The surface this binder covered was a largely hydrophobic patch, formed by helices and a short loop, with arginine and lysine side chains alongside. It belonged to an anti-sigma factor antagonist from Desulfobacterales.

Here is that target: MELSKKDVDGTVVVSVRGKLDTVAASEFEKYIVEQVDKSENSLIVNMSELIYIASAGLRAVLAATKKLREKQKDILLVGLQKTVKDVFKIAGFLSFCKVFDTEESALEQI

And here is the helical minibinder, 74 residues long, that served as our first baseline: SRRRRRLARRVRQLKAIAGGDLDDLGFLFFSLASALYRSEARRRRYVEALLRELGPDAAREVREAFERWRPWFD

Structure prediction before any mutation:
Amino acid sequence: MELSKKDVDGTVVVSVRGKLDTVAASEFEKYIVEQVDKSENSLIVNMSELIYIASAGLRAVLAATKKLREKQKDILLVGLQKTVKDVFKIAGFLSFCKVFDTEESALEQI
Amino acid sequence: SRRRRRLARRVRQLKAIAGGDLDDLGFLFFSLASALYRSEARRRRYVEALLRELGPDAAREVREAFERWRPWFD
Repeated sequence: MELSKKDVDGTVVVSVRGKLDTVAASEFEKYIVEQVDKSENSLIVNMSELIYIASAGLRAVLAATKKLREKQKDILLVGLQKTVKDVFKIAGFLSFCKVFDTEESALEQI
Repeated sequence: SRRRRRLARRVRQLKAIAGGDLDDLGFLFFSLASALYRSEARRRRYVEALLRELGPDAAREVREAFERWRPWFD
């Protein structure tokens, strides 16, 4: 699993690639929660190169979502591949998260 | 029945995502119930229906996990 981030006009865009398995999920959670704690804006997570997510990865997304909602902000997910999107759908997570095809479209909602 | 077959399929899908972890399965049961129902009573009825698709020992553990995760969704 690889993580990176960039700032686009005060909004942090986190990119995650590879497999977000149970082992990787704790690193991912710390990474995104740290960005949420430092920022007053919504968080964009680009998942376009993510090919797998375990339930622990879903828990990490929920943790970040709850913290963002305390500030009346949202988590915006970009580029969900079919297999990963199906996991989000099966778990009922599409009702908690805003989903976009591109970073540009997600940035327009901020 | 068609309903029971649908519930069994959903449990099978959620078990696959949980990877054999019963705490995670409880998390997923409540996550899905929360997406489907806004009423706590309806959420509980749905989770109980899912639990019936498990053996009694697994259902007990998953029910305990459900109670730990319930506050995270409200």

Every structure and outcome here came from prediction, and no affinity was measured.

We began with I17L/F73M. In the binder's first helix, Ile17 lay against the target's Ser55, Val87 and Ile90, while Phe73, in the fourth, touched target Leu62. When these substitutions were introduced, the predicted complex was weaker, and the baseline stayed. Leu17 kept only Val87, and Met73 found no lasting partner. Both remained hydrophobic, so shape probably mattered, and new contacts with target Phe93 and Phe96 elsewhere did not compensate.

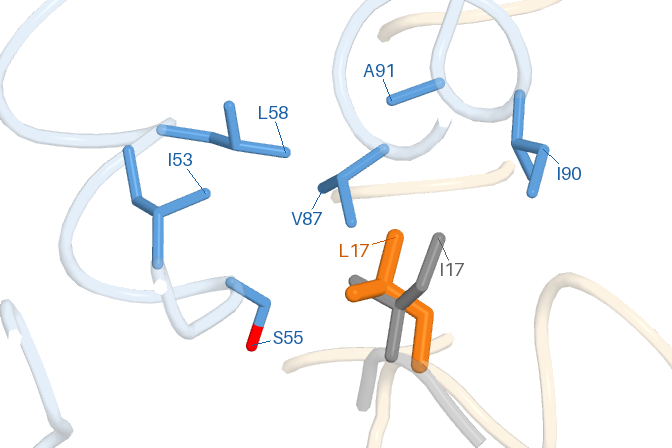
I17L near target Ser55, Val87 and Ile90, with the old side chain in gray, the new in orange and target residues in blue. Here and below, any dashes link polar atoms that lie close in one sampled model; the text follows the consensus of the predictions, so the two can differ.

Next came L14I/F27A/L28H. Binder Leu14 touched target Ile90. In the binder's second helix, Phe27 sat among target Leu58, Arg59, Leu62 and Phe93, and Leu28 grazed Ser55, Leu58 and Ala91. Carrying these substitutions, the binder had a far weaker predicted interaction than the baseline, and they were dropped. It could not be placed reliably. Losing the central ring was a plausible cause, though the other changes could have contributed.

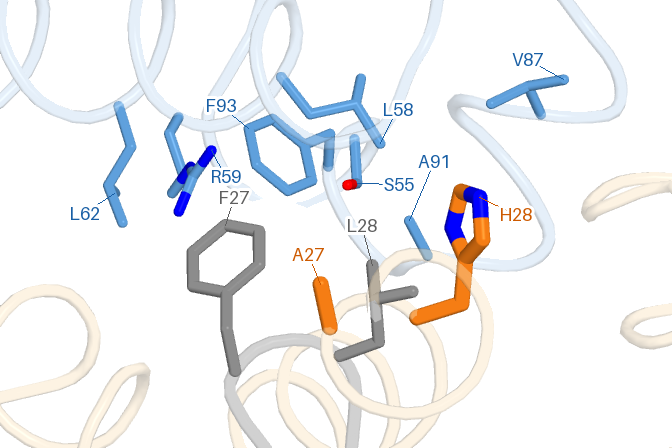
F27A/L28H beside target Leu58, Arg59, Leu62 and Phe93.

Q13N/I17Y changed binder Gln13, which rested on target Ile90, and Ile17, which shared that partner. If applied, the pair was expected to lower binding sharply, so the baseline stood. No trustworthy arrangement emerged. Tyrosine may have been too bulky, or asparagine too short.

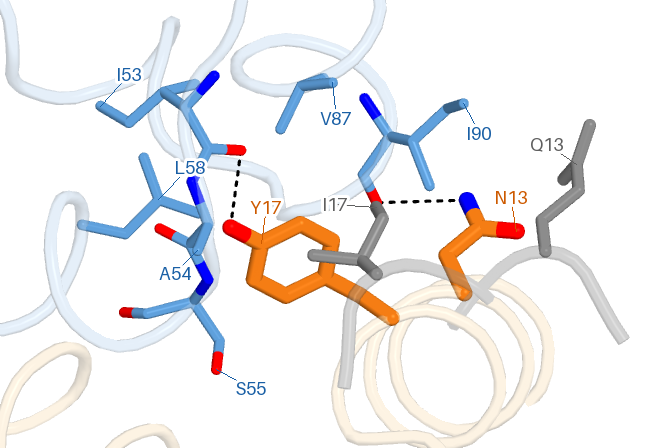
Q13N/I17Y beside target Ser55, Val87 and Ile90.

In R3Y/S31A, binder Arg3 had no regular partner on the target, while Ser31 hydrogen-bonded to the backbone of target Ala91. The candidate was evaluated for its effect on binding, and the prediction was favorable, making it the baseline. Tyr3 stayed out of contact, and Ala31 brushed target Ala91, Phe93 and Phe96. Binder Leu32 now packed against Ala91, and binder Ala35 against Phe96. A small, nonpolar, helix-favoring residue may have suited this greasy spot, although neither substitution was tested alone.

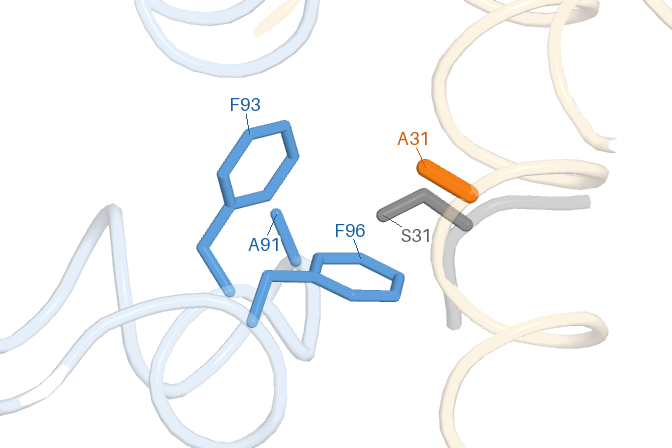
S31A beside target Ala91, Phe93 and Phe96.

Then we had A35S/G55P/P71R. Binder Ala35 lay on target Gly92 and Phe96, whereas the binder's Gly55, in a loop, and Pro71, in the fourth helix, made no persistent contact. With these introduced, the modelled complex was tighter, and all were carried forward. Ser35 kept the same partners, and the others gained none. Binder Ala31 settled onto target Phe93 and binder Phe73 onto target Lys66, which lost its backbone hydrogen bond with binder Trp72. Removing a helical proline or stiffening a loop might have steadied the fold.

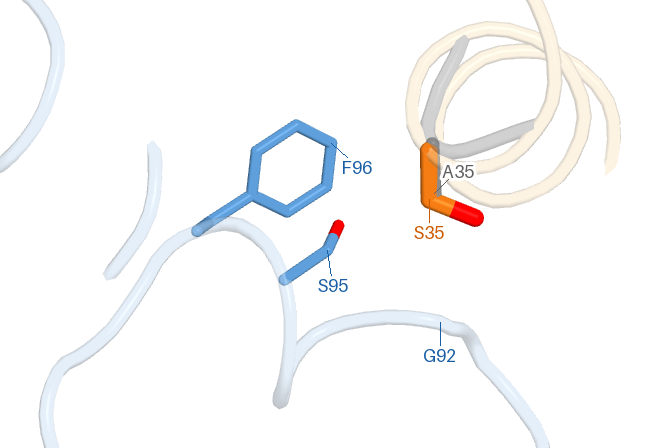
A35S beside target Gly92, Ser95 and Phe96.

A31V/S34Y enlarged binder Ala31, on target Phe93, and binder Ser34, on target Phe96. Carrying both, the binder roughly matched the baseline in predicted binding, and neither was kept. Val31 reached both phenylalanines and Tyr34 retained Phe96, but binder Leu28, Leu32 and Ser35 gave up contacts. Gains and losses perhaps cancelled.

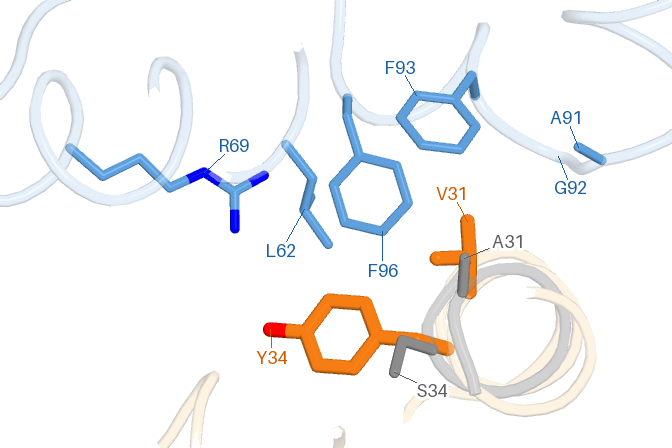
A31V/S34Y beside target Phe93 and Phe96.

E40P/D57E involved binder Glu40, in the third helix, and Asp57, in the fourth, neither in sustained contact with the target. If these were applied, binding was expected to stay about flat, and the baseline remained. The new residues did not engage the target either, which probably explained the result.

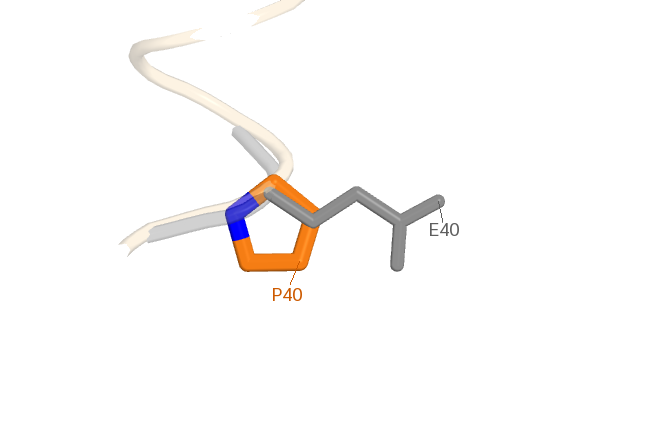
E40P, with no target residue near enough to draw.

Now consider F30Y/R42E. Binder Phe30 only skimmed target Leu62, and Arg42, in the binder's third helix, had no stable target partner. The computed verdict on binding was favorable, and this became the baseline. Tyr30 packed against Leu62, while Glu42 remained uninvolved. Binder Phe73 spread onto target Arg59 and Ala63, and binder Ile17 exchanged packing on target Ser55 for a backbone hydrogen bond. Meanwhile, binder Asp24 lost its hydrogen bond to Ser55, and binder Trp72 left Leu62. Better-seated rings may have helped, as might less positive charge on a binder approaching arginine and lysine.

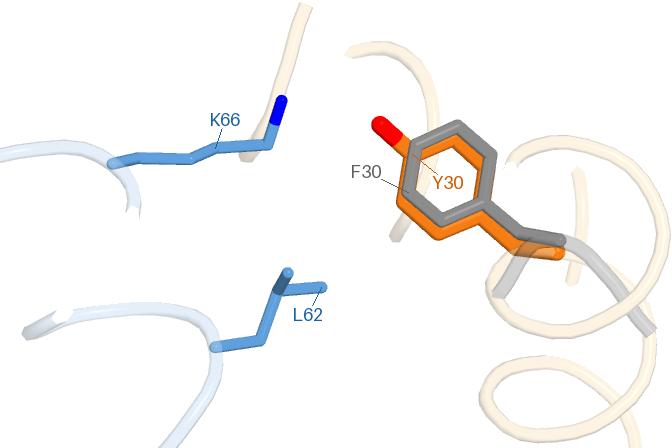
F30Y beside target Leu62 and Lys66.

S35P/F73L replaced binder Ser35, on target Gly92 and Phe96, and binder Phe73, now spanning target Arg59, Leu62, Ala63 and Lys66. When the pair went in, the predicted complex was far weaker, and the baseline held. Pro35 lost touch with the target, and Leu73 made only a backbone hydrogen bond with Lys66. Proline likely disturbed the second helix, and leucine apparently could not cover what the ring had.

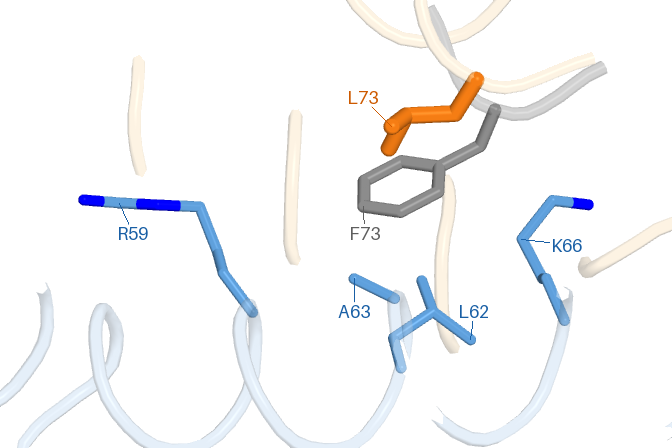
F73L beside target Arg59, Leu62, Ala63 and Lys66.

With Q13L/Y30I, the binder gave up Gln13, on target Ile90, and Tyr30, on target Leu62. So altered, it formed a much weaker modelled interaction than the baseline and was set aside. Leu13 still touched Ile90, but Ile30 lost Leu62, the binder shifted, and its Phe73 left target Arg59 and Ala63. Position 30 may have needed the reach of an aromatic ring.

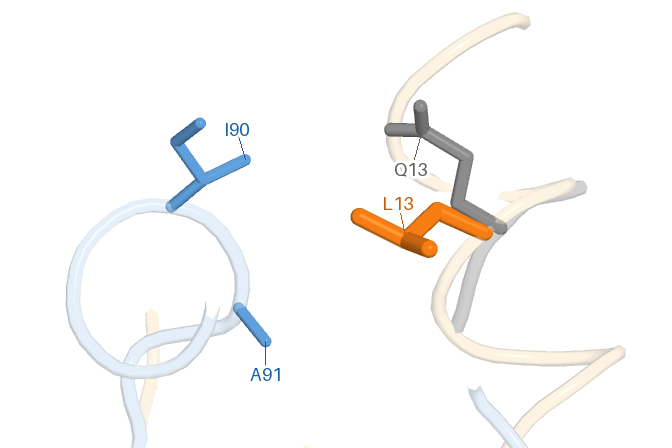
Q13L beside target Ile90 and Ala91, with the old binder laid onto the new pose.

L28N/A31V/S35Y ran along the binder's second helix, where Leu28 lightly met target Ser55, Leu58 and Ala91, Ala31 touched target Phe93, and Ser35 touched target Gly92 and Phe96. If all were applied, binding was predicted to fall steeply, so none was kept. There was no dependable bound structure to inspect. Val31 had been tolerated in other company, so suspicion fell more on polar Asn28 or bulky Tyr35.

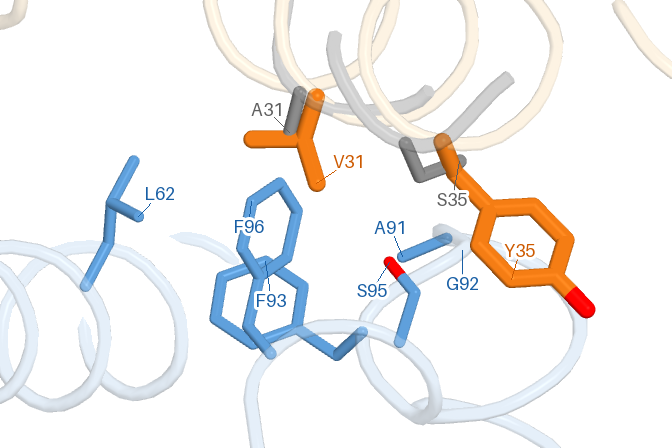
A31V/S35Y beside target Gly92, Phe93 and Phe96.

L32M/S35T changed binder Leu32, against target Ala91, and again Ser35, against target Gly92 and Phe96. On evaluation, the predicted effect on binding was strongly unfavorable, leaving the baseline in place. Met32 touched Ala91 and Gly92, while Thr35 hydrogen-bonded to the Gly92 backbone but lost Phe96. Branched threonine may have fitted poorly, but the contacts hardly explained so large a drop.

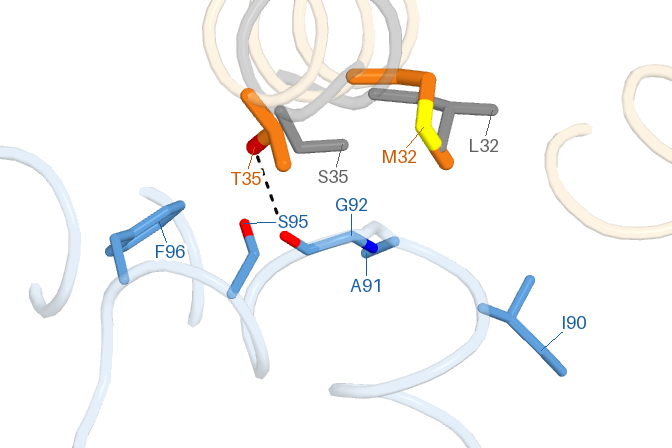
L32M/S35T beside target Ala91, Gly92 and Phe96.

In Q13K/F27Y, binder Gln13 had rested on target Ile90, and binder Phe27 among target Leu58, Arg59, Leu62 and Phe93. Once these substitutions were made, the computed complex was much weaker, and they were discarded. Lys13 kept Ile90. Tyr27 hydrogen-bonded to the backbone of target Ser55 and Arg59 but lost Leu62, as did binder Tyr30. Binder Arg10 also lost a hydrogen bond to the Ile90 backbone. Accommodating the hydroxyl may have displaced the ring, though lysine could have shared the blame.

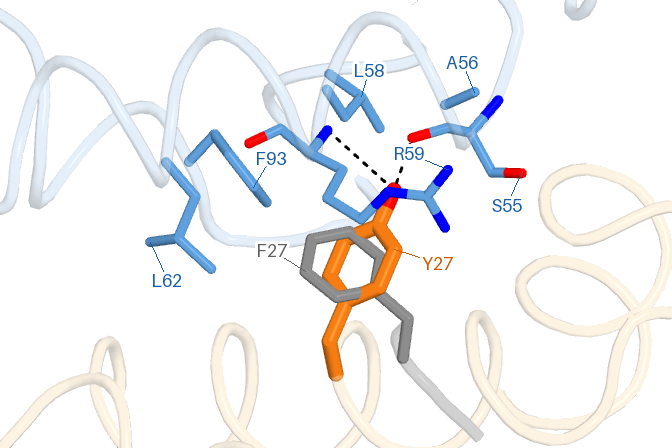
F27Y beside target Ser55, Leu58, Arg59, Leu62 and Phe93.

R10K/L14Q concerned binder Arg10, bonded to the backbone of target Ile90, and binder Leu14, packed against that same residue. With this pair aboard, the predicted interaction was far weaker than the baseline's, and the candidate was dropped. Its position on the target was uncertain. Lysine may have missed the hydrogen bond, or polar glutamine spoiled the hydrophobic cover.

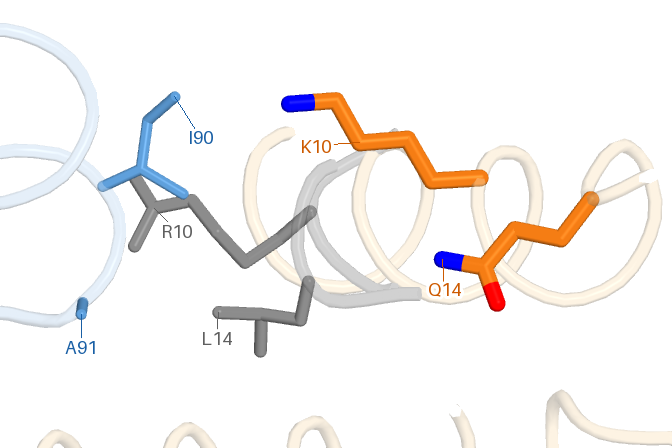
R10K/L14Q beside target Ile90 and Ala91, with the variant laid onto the earlier design's pose.

W69Y/F73Q took us to the binder's fourth helix, where Trp69 lay on target Arg59, and Phe73 across target Arg59, Leu62, Ala63 and Lys66. If both were changed, binding was expected to go far down, so the baseline stayed. Tyr69 kept Arg59 and added a hydrogen bond to it, but Gln73 touched only Lys66, and binder Tyr30 left Leu62. The added bond probably could not repay the lost nonpolar packing.

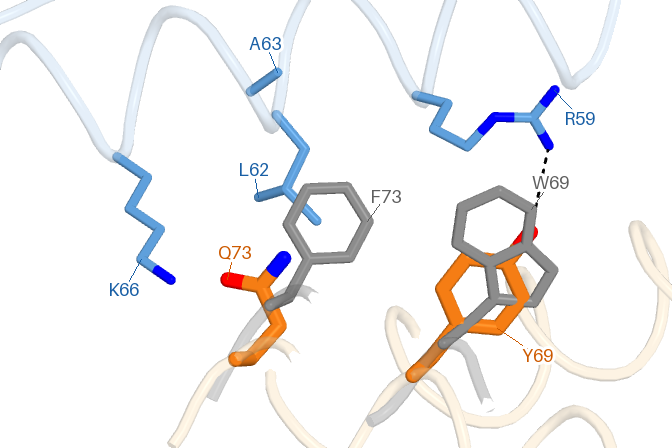
W69Y/F73Q beside target Arg59, Leu62, Ala63 and Lys66.

I17M/A18V/S34F replaced binder Ile17, which met target Ser55, Val87 and Ile90, along with binder Ala18 and Ser34, by now only grazing target Ser55 and Phe96 respectively. The predicted call on binding was strongly unfavorable, and the candidate was not kept. Met17 held only Ile90, Val18 still grazed Ser55, and Phe34 reached target Arg69 and Phe96. Binder Leu32 and Phe73 lost contacts, suggesting that the new shapes unsettled the wider fit.

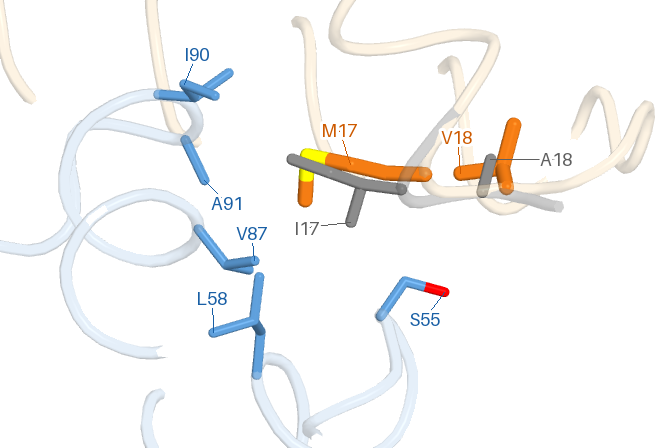
I17M/A18V beside target Ser55, Val87 and Ile90.

The best design was therefore the baseline reached with F30Y/R42E. It carried R3Y/F30Y/S31A/A35S/R42E/G55P/P71R, had a confidently modelled interface, and was predicted to bind far better than the start.

Here is its sequence: SRYRRRLARRVRQLKAIAGGDLDDLGFLFYALASSLYRSEAERRRYVEALLRELPPDAAREVREAFERWRRWFD

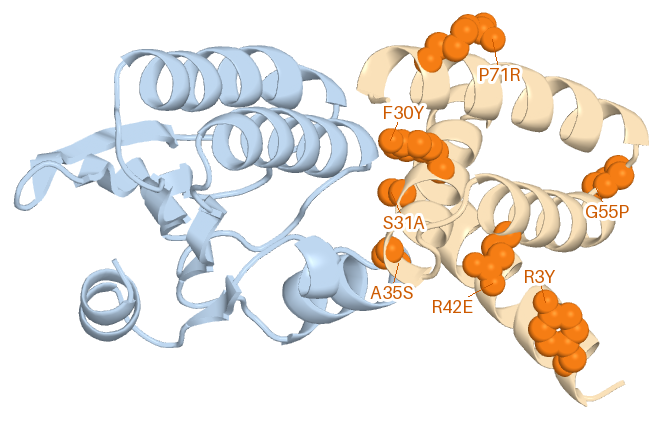
The whole final complex, with the target in pale blue, the binder in pale orange and side chains that differ from the start as orange spheres.

So what did this target want? Substitutions always came in groups, so each preference remained an inference. The predictions favored binder aromatics around target Arg59 and Leu62: phenylalanine at 27 and 73, tyrosine at 30 and tryptophan at 69, with binder Asp24 forming a salt bridge to Arg59. Around target Val87 and Ile90, they favored keeping the binder's hydrophobic Leu14 and Ile17 beside its long, polar Arg10 and Gln13. Against the target stretch from Ala91 to Phe96, they favored small residues at binder positions 31 and 35, with leucine at 32. They argued against polar replacements for binder Leu14 or Leu28, against proline, branching or bulk at 35, against reshaping 17, and against trading the packing of Phe27 or Phe73 for hydrogen bonds.